# Fitting a minibinder to the surface of TusD

TusD is a subunit of a sulfurtransferase complex that relays sulfur for tRNA modification in Pseudomonadota. The site considered here combines the edge of a β-sheet with the helical surface beside it.

Target sequence: MRFAIQINSSPNQSNSGYSAYRFINAAIAQGHEVFRVFFYHEGIYHAFKHNTPPDDELQLTACWSKLAISHRIDLLVCISAAQRRGLLYADEAERQGKQGNDLADGFRIGGLGQWLEALIEADRVIVFG

Starting minibinder, 63 residues: NDPALFKTVYVHAGKPLSDELIPLFIEALEAAMAGDIPKARRVLAKVLRIAREDYRPDSIRFQ

In silico complex, binder last:
């Protein structure tokens, strides 16, 4: 099966992203493909590279980065959600006369159109709230 | 209400999905994809029972 995943809640307020991460690992281990994950609403904060939890806690953003690179998963962060919530990506920083990039490695900016393409392509869509 | 006909599943659980629930969920989806509807229904009944007992009503929805 080919899966597309949406995550709508912040890693700081919900375990939805952790459940999605574990689901994806299990699906891949069972011979399935996860080709796109869309971080929407507060879910965009999974991509925040400044997430540095205490050493004895799960480094979830780093886990996402490694997972995406290892399995060629497209980690898509909603551009309008990032703009509304102050997650500053490199192109927007330049446009605003600012410096920096808040996106962790392995994440990219994209729109609802690229998510719609995934909804058409996928065999199954799982939305983690 | 035929789980074999769904494309989208909504998961809105108040706590992490368990090591028990995730494999059962994937098994139900595999059975549905293979066209084994009796197995898909049987496994999904377990998934939904666990979701109702250990989480909240409507933690997993099919559309």
């Amino acid at each position: 099966m080919r899966f597309a995943i949406q995550i709508n809640s912040s890693p700081n307020q919900s375990n939805s992203g952790y459940s999605a991460y574990r689901f994806i690992n299990a699906a891949i281990a069972q011979g399935h493909e996860v080709f796109r994950v869309f971080f929407y609403h507060e879910g965009i904060y999974h991509a925040f590279k400044h997430n540095t939890p205490p050493d004895d806690e799960l480094q979830l953003t780093a886990c996402w980065s490694k997972l995406a690179i290892s399995h060629r998963i497209d980690l898509l962060v909603c551009i309008s959600a990032a703009q509304r919530r102050g997650l500053l990506y490199a192109d927007e920083a330049e446009r605003q006369g600012k410096q920096g990039n808040d996106l962790a490695d392995g994440f990219r900016i994209g729109g609802l159109g690229q998510w719609l393409e995934a909804l058409i392509e996928a065999d199954r869509v799982i939305v983690f709230g | 209400n035929d789980p074999a006909l769904f494309k989208t599943v909504y998961v809105h659980a108040g706590k992490p999905l368990s090591d028990e629930l995730i494999p059962l969920f994937i098994e139900a989806l595999e059975a549905a994809m293979a066209g084994d509807i009796p197995k898909a229904r049987r496994v999904l009944a377990k998934v939904l029972r666990i979701a109702r007992e250990d989480y909240r009503p409507d933690s997993i929805r099919f559309q």

All structures and effects on binding described here come from computational prediction, not from laboratory measurement.

In the starting complex, the binder's strand from K7 to V11 pairs with the target's backbone from V125 to G129. A binder loop then crosses target N15, Y18, S19 and R22. The binder's first helix follows, covering a nonpolar patch formed by target F3, F23, A26, A27 and I126 and reaching target M1, H32 and D123. Each round mutates the running best and is compared with it.

## Round 1: F to H at position 25

The model reports greatly impaired binding for F to H at position 25. In the binder's first helix, F25 rests against target F23 and I126. With histidine, no reliable bound arrangement emerges. The likely cost is placing a polar ring among hydrocarbon side chains that cannot satisfy its hydrogen-bonding groups. F25 stays.

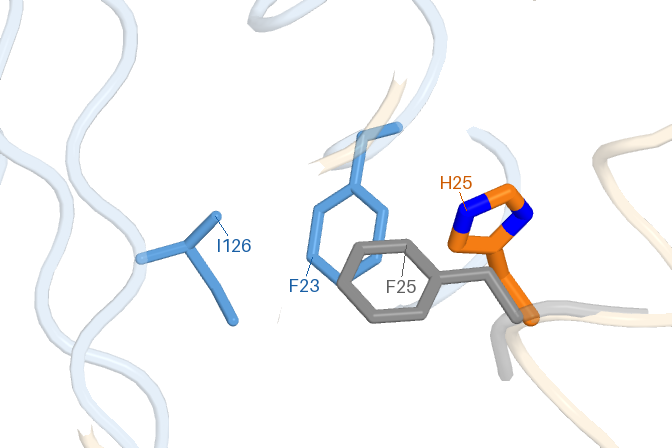
F to H at position 25, overlaid on the earlier pose, with the old side chain gray, the new one orange and target F23 and I126 blue. Throughout, dashed lines are the polar contacts of just the one model drawn; only those that persist from model to model count as bonds in the text.

## Round 2: L to Y at position 17

Should the binder carry L to Y at position 17, its predicted affinity falls sharply. This loop leucine lies against target S19, and its backbone hydrogen-bonds to target S19 and R22. The variant cannot be placed with confidence, but the larger ring may push the loop away from those bonds. The mutation is dropped.

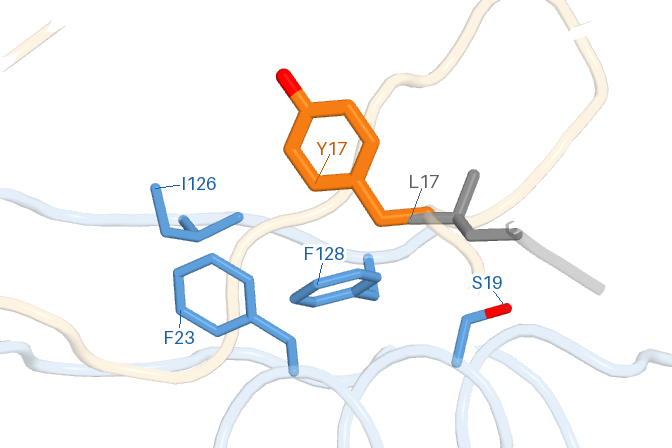
L to Y at position 17, overlaid on the earlier pose, with target S19, F23, I126 and F128.

## Round 3: I to M at position 26

Against the running best, I to M at position 26 is predicted to make a poorer binder. I26 projects from the first helix onto target F23, A26, A27 and Q30, whereas the variant's placement is uncertain. Methionine is also nonpolar, so the loss suggests that isoleucine's compact, branched shape matters. I26 is retained.

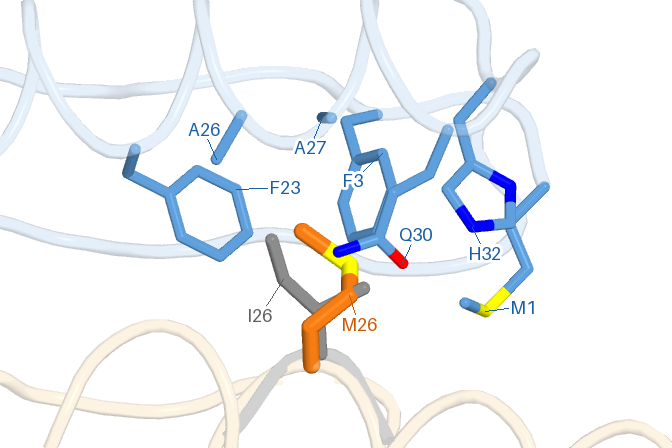
I to M at position 26, with target residues including F23, A26, A27 and Q30.

## Round 4: I to F at position 22

Carrying I to F at position 22, the binder is expected to attach far less firmly. I22, early in the first helix, sits against target R22 and F23. Phenylalanine yields no dependable complex, perhaps because its rigid ring does not fit between the two helices. It is not kept.

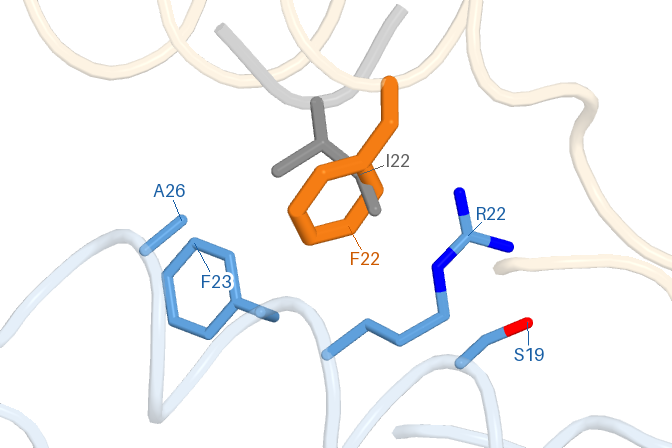
I to F at position 22, with target S19, R22, F23 and A26.

## Round 5: I to V at position 22

For I to V at position 22, the computed result is severely impaired binding. Valine keeps the branch but is one carbon smaller, and the variant's pose is unresolved. It may leave the space against target R22 and F23 underfilled. With larger and smaller residues both losing, a close fit seems to be needed, and I22 stays.

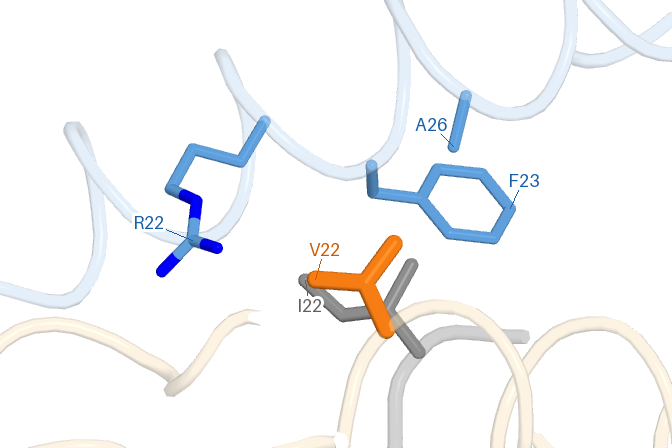
I to V at position 22, with target R22, F23 and A26.

## Round 6: E to D at position 30

If the binder takes E to D at position 30, its modelled affinity falls. From the first helix, E30 touches target M1 and H32 and hydrogen-bonds to the histidine. The variant has no trustworthy pose. Since aspartate preserves the charge, its shorter reach or weaker preference for helices is a plausible cause. E30 remains.

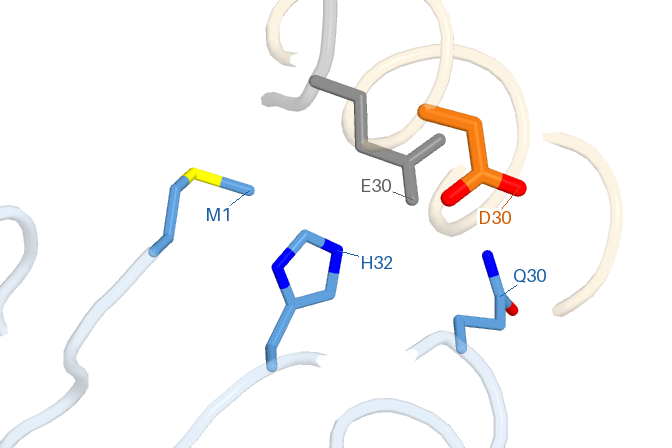
E to D at position 30, overlaid on the earlier pose, with target M1, Q30 and H32.

## Round 7: S to F at position 18

Compared with the running best, S to F at position 18 is predicted to give a much poorer binder. This loop serine only grazes target R22, and the variant is not reliably placed. So slight a contact does not explain the loss, although a bulky ring might distort the loop. The starting design remains the running best.

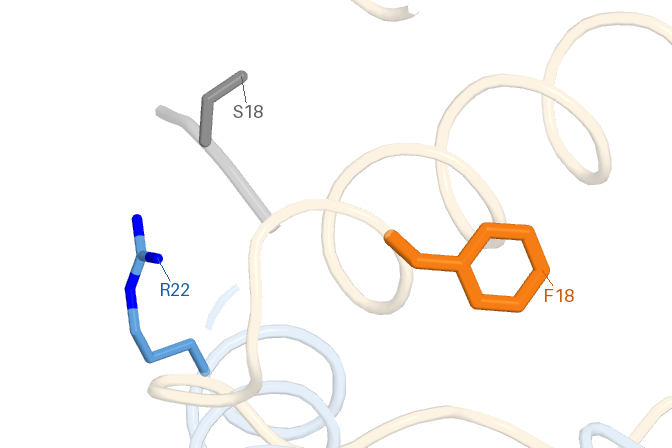
S to F at position 18, overlaid on the earlier pose, with target R22.

## Round 8: F to I at position 25 and M to E at position 33

With F to I at position 25 and M to E at position 33, the binder is expected to attach far more firmly. Both lie in the first helix. I25 keeps the contact with target F23 but gives up target I126. At position 33, methionine leans on target M1 and D123. Glutamate still touches M1 and forms a salt bridge with target R124, though it sits near the like charge of D123. Binder L29 also gains contact with R124.

The salt bridge may outweigh the repulsion, and isoleucine may let the helix settle better, but their contributions cannot be separated. Both mutations are carried forward.

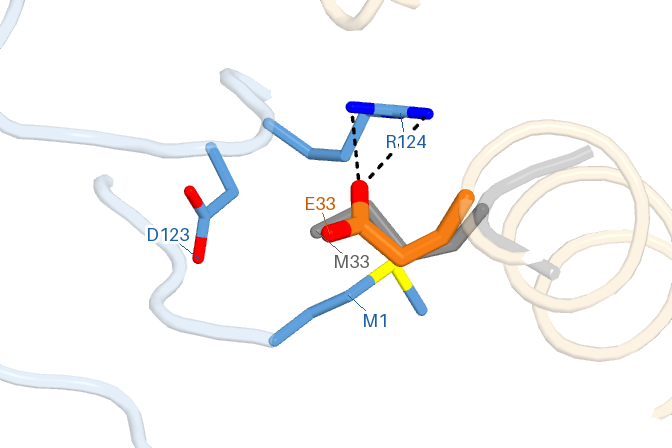
M to E at position 33, with target M1, D123 and R124.

## Round 9: P to R at position 3 and F to E at position 6

The model returns impaired binding for P to R at position 3 together with F to E at position 6. In the binder's opening loop, both original residues hydrogen-bond through their backbones to target R124. E6 keeps its bond, while R3 loses its own and brings a positive charge near R124. Binder K7 gains packing against target V125. Repulsion between the arginines could explain the loss, but neither mutation is tested alone. Both are discarded.

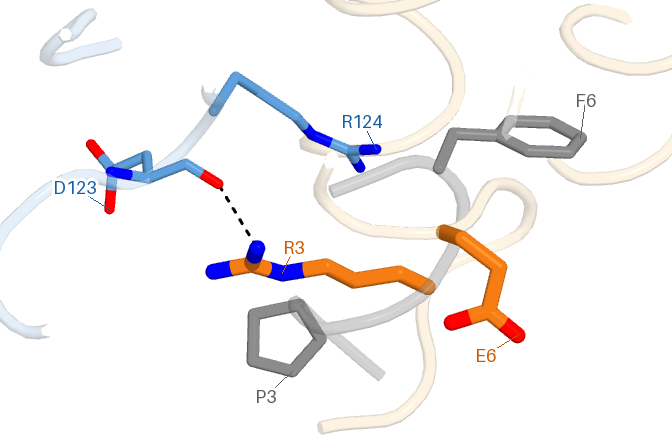
P to R at position 3 and F to E at position 6, with the old binder overlaid on the new pose beside target D123 and R124.

## Round 10: G to E at position 14

Should the binder carry G to E at position 14, its predicted affinity rises. The loop glycine has no consistent target contact, and glutamate only brushes target N15, so contacts hardly explain the gain. Replacing a flexible glycine may steady the loop. E14 joins the running best.

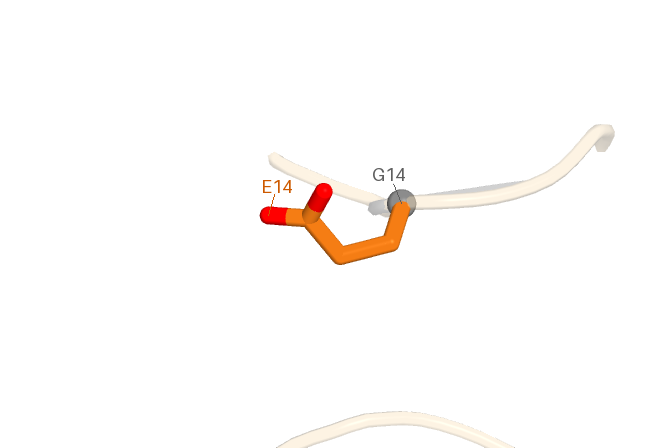
G to E at position 14, with no target residue near enough to be drawn.

## Round 11: D to N at position 19 and I to M at position 25

Against the running best, D to N at position 19 with I to M at position 25 is predicted to leave binding about the same. The loop's salt bridge from D19 to target R22 becomes a hydrogen bond from N19. M25 meets target F23 as isoleucine does, and binder E14 gains a backbone hydrogen bond to target N15. The mutations may each be tolerated or may offset one another. Neither is adopted.

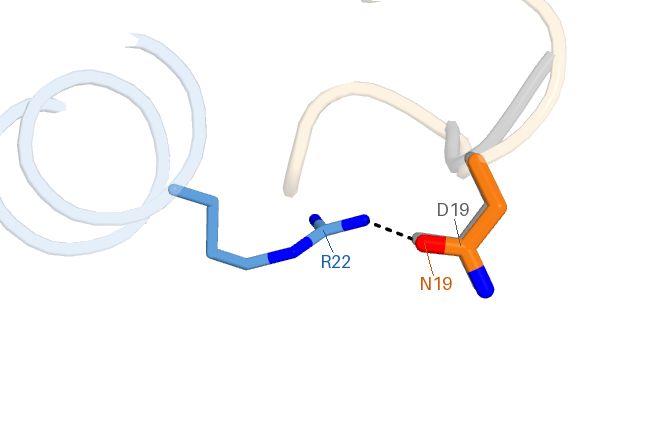
D to N at position 19, with target R22.

## Round 12: V to I at position 11

Carrying V to I at position 11, the binder is expected to hold on about as firmly. Either strand residue touches target F128 and forms backbone hydrogen bonds with target V127 and G129. Isoleucine also reaches target I126, and binder P3 gains a backbone bond to target R124, without evident benefit. The preserved strand pairing probably matters more. V11 stays.

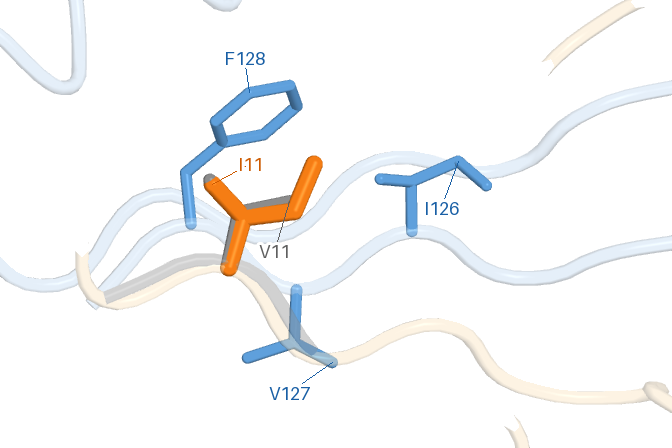
V to I at position 11, with target I126, V127 and F128.

## Round 13: I to R at position 26

The computed outcome of I to R at position 26 is greatly weakened binding. In the running best, I26 covers target F23, A26 and A27, while the arginine variant finds no convincing pose. Like methionine, arginine is long and flexible, and it probably adds the cost of burying a charge on a nonpolar patch. It is rejected.

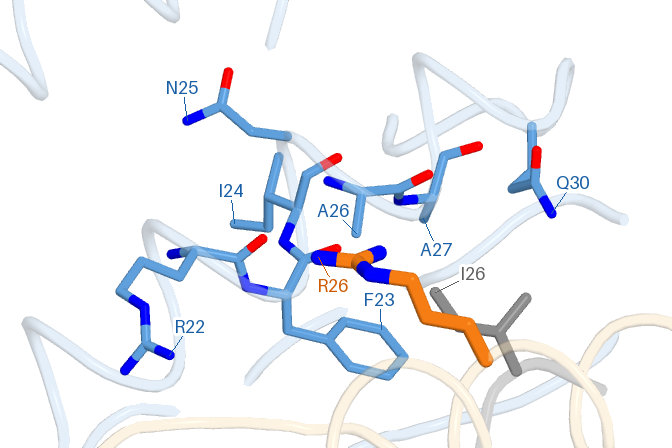
I to R at position 26, overlaid on the earlier pose, with target residues including F23, A26, A27 and Q30.

## Round 14: V to A at position 43

If the binder takes V to A at position 43, its modelled affinity holds roughly steady. The position lies in the second helix, where neither residue makes lasting contact with the target. A backbone hydrogen bond from binder F6 to target R124 disappears at little apparent cost. The running best keeps V43.

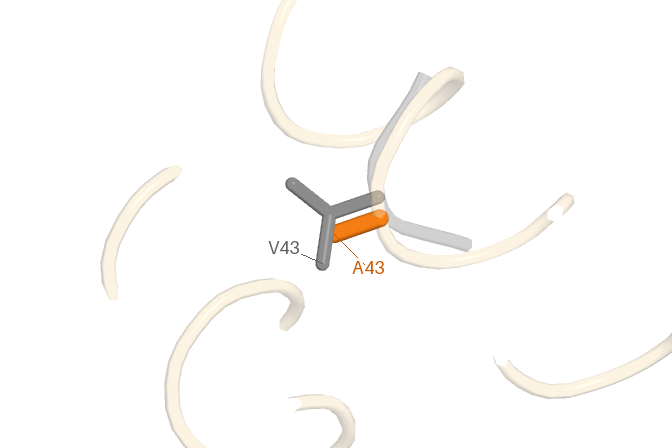
V to A at position 43, with no target residue near enough to be drawn.

## Round 15: F to A at position 6

Relative to the running best, F to A at position 6 is predicted to make a better binder. The backbone of F6 hydrogen-bonds to target R124, whereas A6 scarcely reaches that residue, so the contacts do not account for the gain. The opening loop may settle more easily without the large ring. A6 is carried forward.

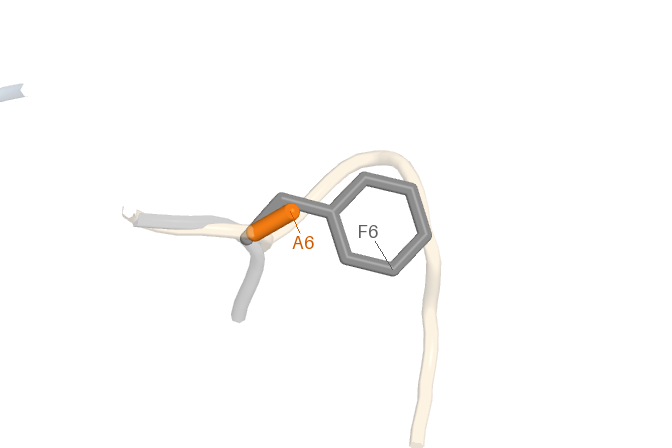
F to A at position 6, with no target residue near enough to be drawn.

## Round 16: A to Y at position 32

With A to Y at position 32, the binder is expected to attach much less firmly. A32, late in the first helix, just skims target R124, and tyrosine lies more fully against it. The added contact does not explain the loss. The ring might crowd the binder's own fold or the arginine that partners binder E33. A32 stays.

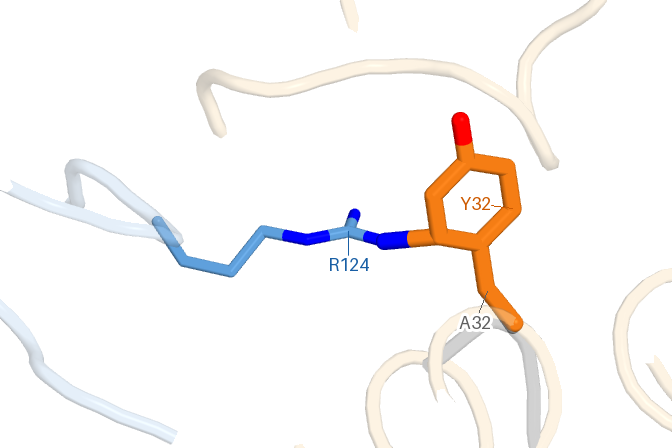
A to Y at position 32, with target R124.

## What TusD wants from a binder

The best design overall carries F to A at position 6, G to E at position 14, F to I at position 25 and M to E at position 33. Its interface is modelled with confidence, and its predicted binding is far better than that of the starting design.

Final sequence: NDPALAKTVYVHAEKPLSDELIPLIIEALEAAEAGDIPKARRVLAKVLRIAREDYRPDSIRFQ

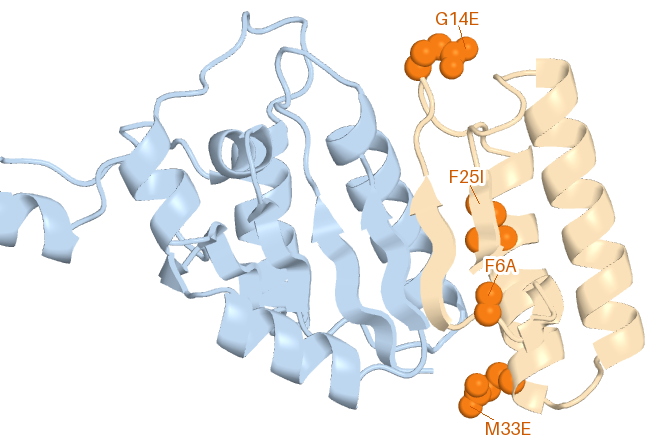
The final complex, with the target pale blue, the binder pale orange and the side chains that differ from the start as orange spheres.

The predictions favor a binder whose K7, V9 and V11 pair backbone to backbone with the target's sheet edge. In the following loop, they favor leucine at position 17, a small serine at 18, and a polar partner for target R22 at 19. Glutamate does better than glycine at position 14, and alanine better than phenylalanine at 6, although both preferred residues make little contact.

Along the binder's first helix, the favored side chains are nonpolar and closely fitted: isoleucines at 22 and 26 and isoleucine or possibly methionine at 25 around target F23, with L29 against target M1, F3 and R124. Glutamates at 30 and 33 reach target H32 and R124 respectively, though the gain with E33 is seen only together with I25.

The predictions argue against aromatic bulk at binder positions 17, 18, 22 and 32, shorter side chains at 22 and 30, histidine at 25, and long or charged residues at 26. Positive charge near target R124 is suspect on weaker evidence. On this surface, modelled binding appears to depend more on how well a side chain fits than on how much of the target it touches.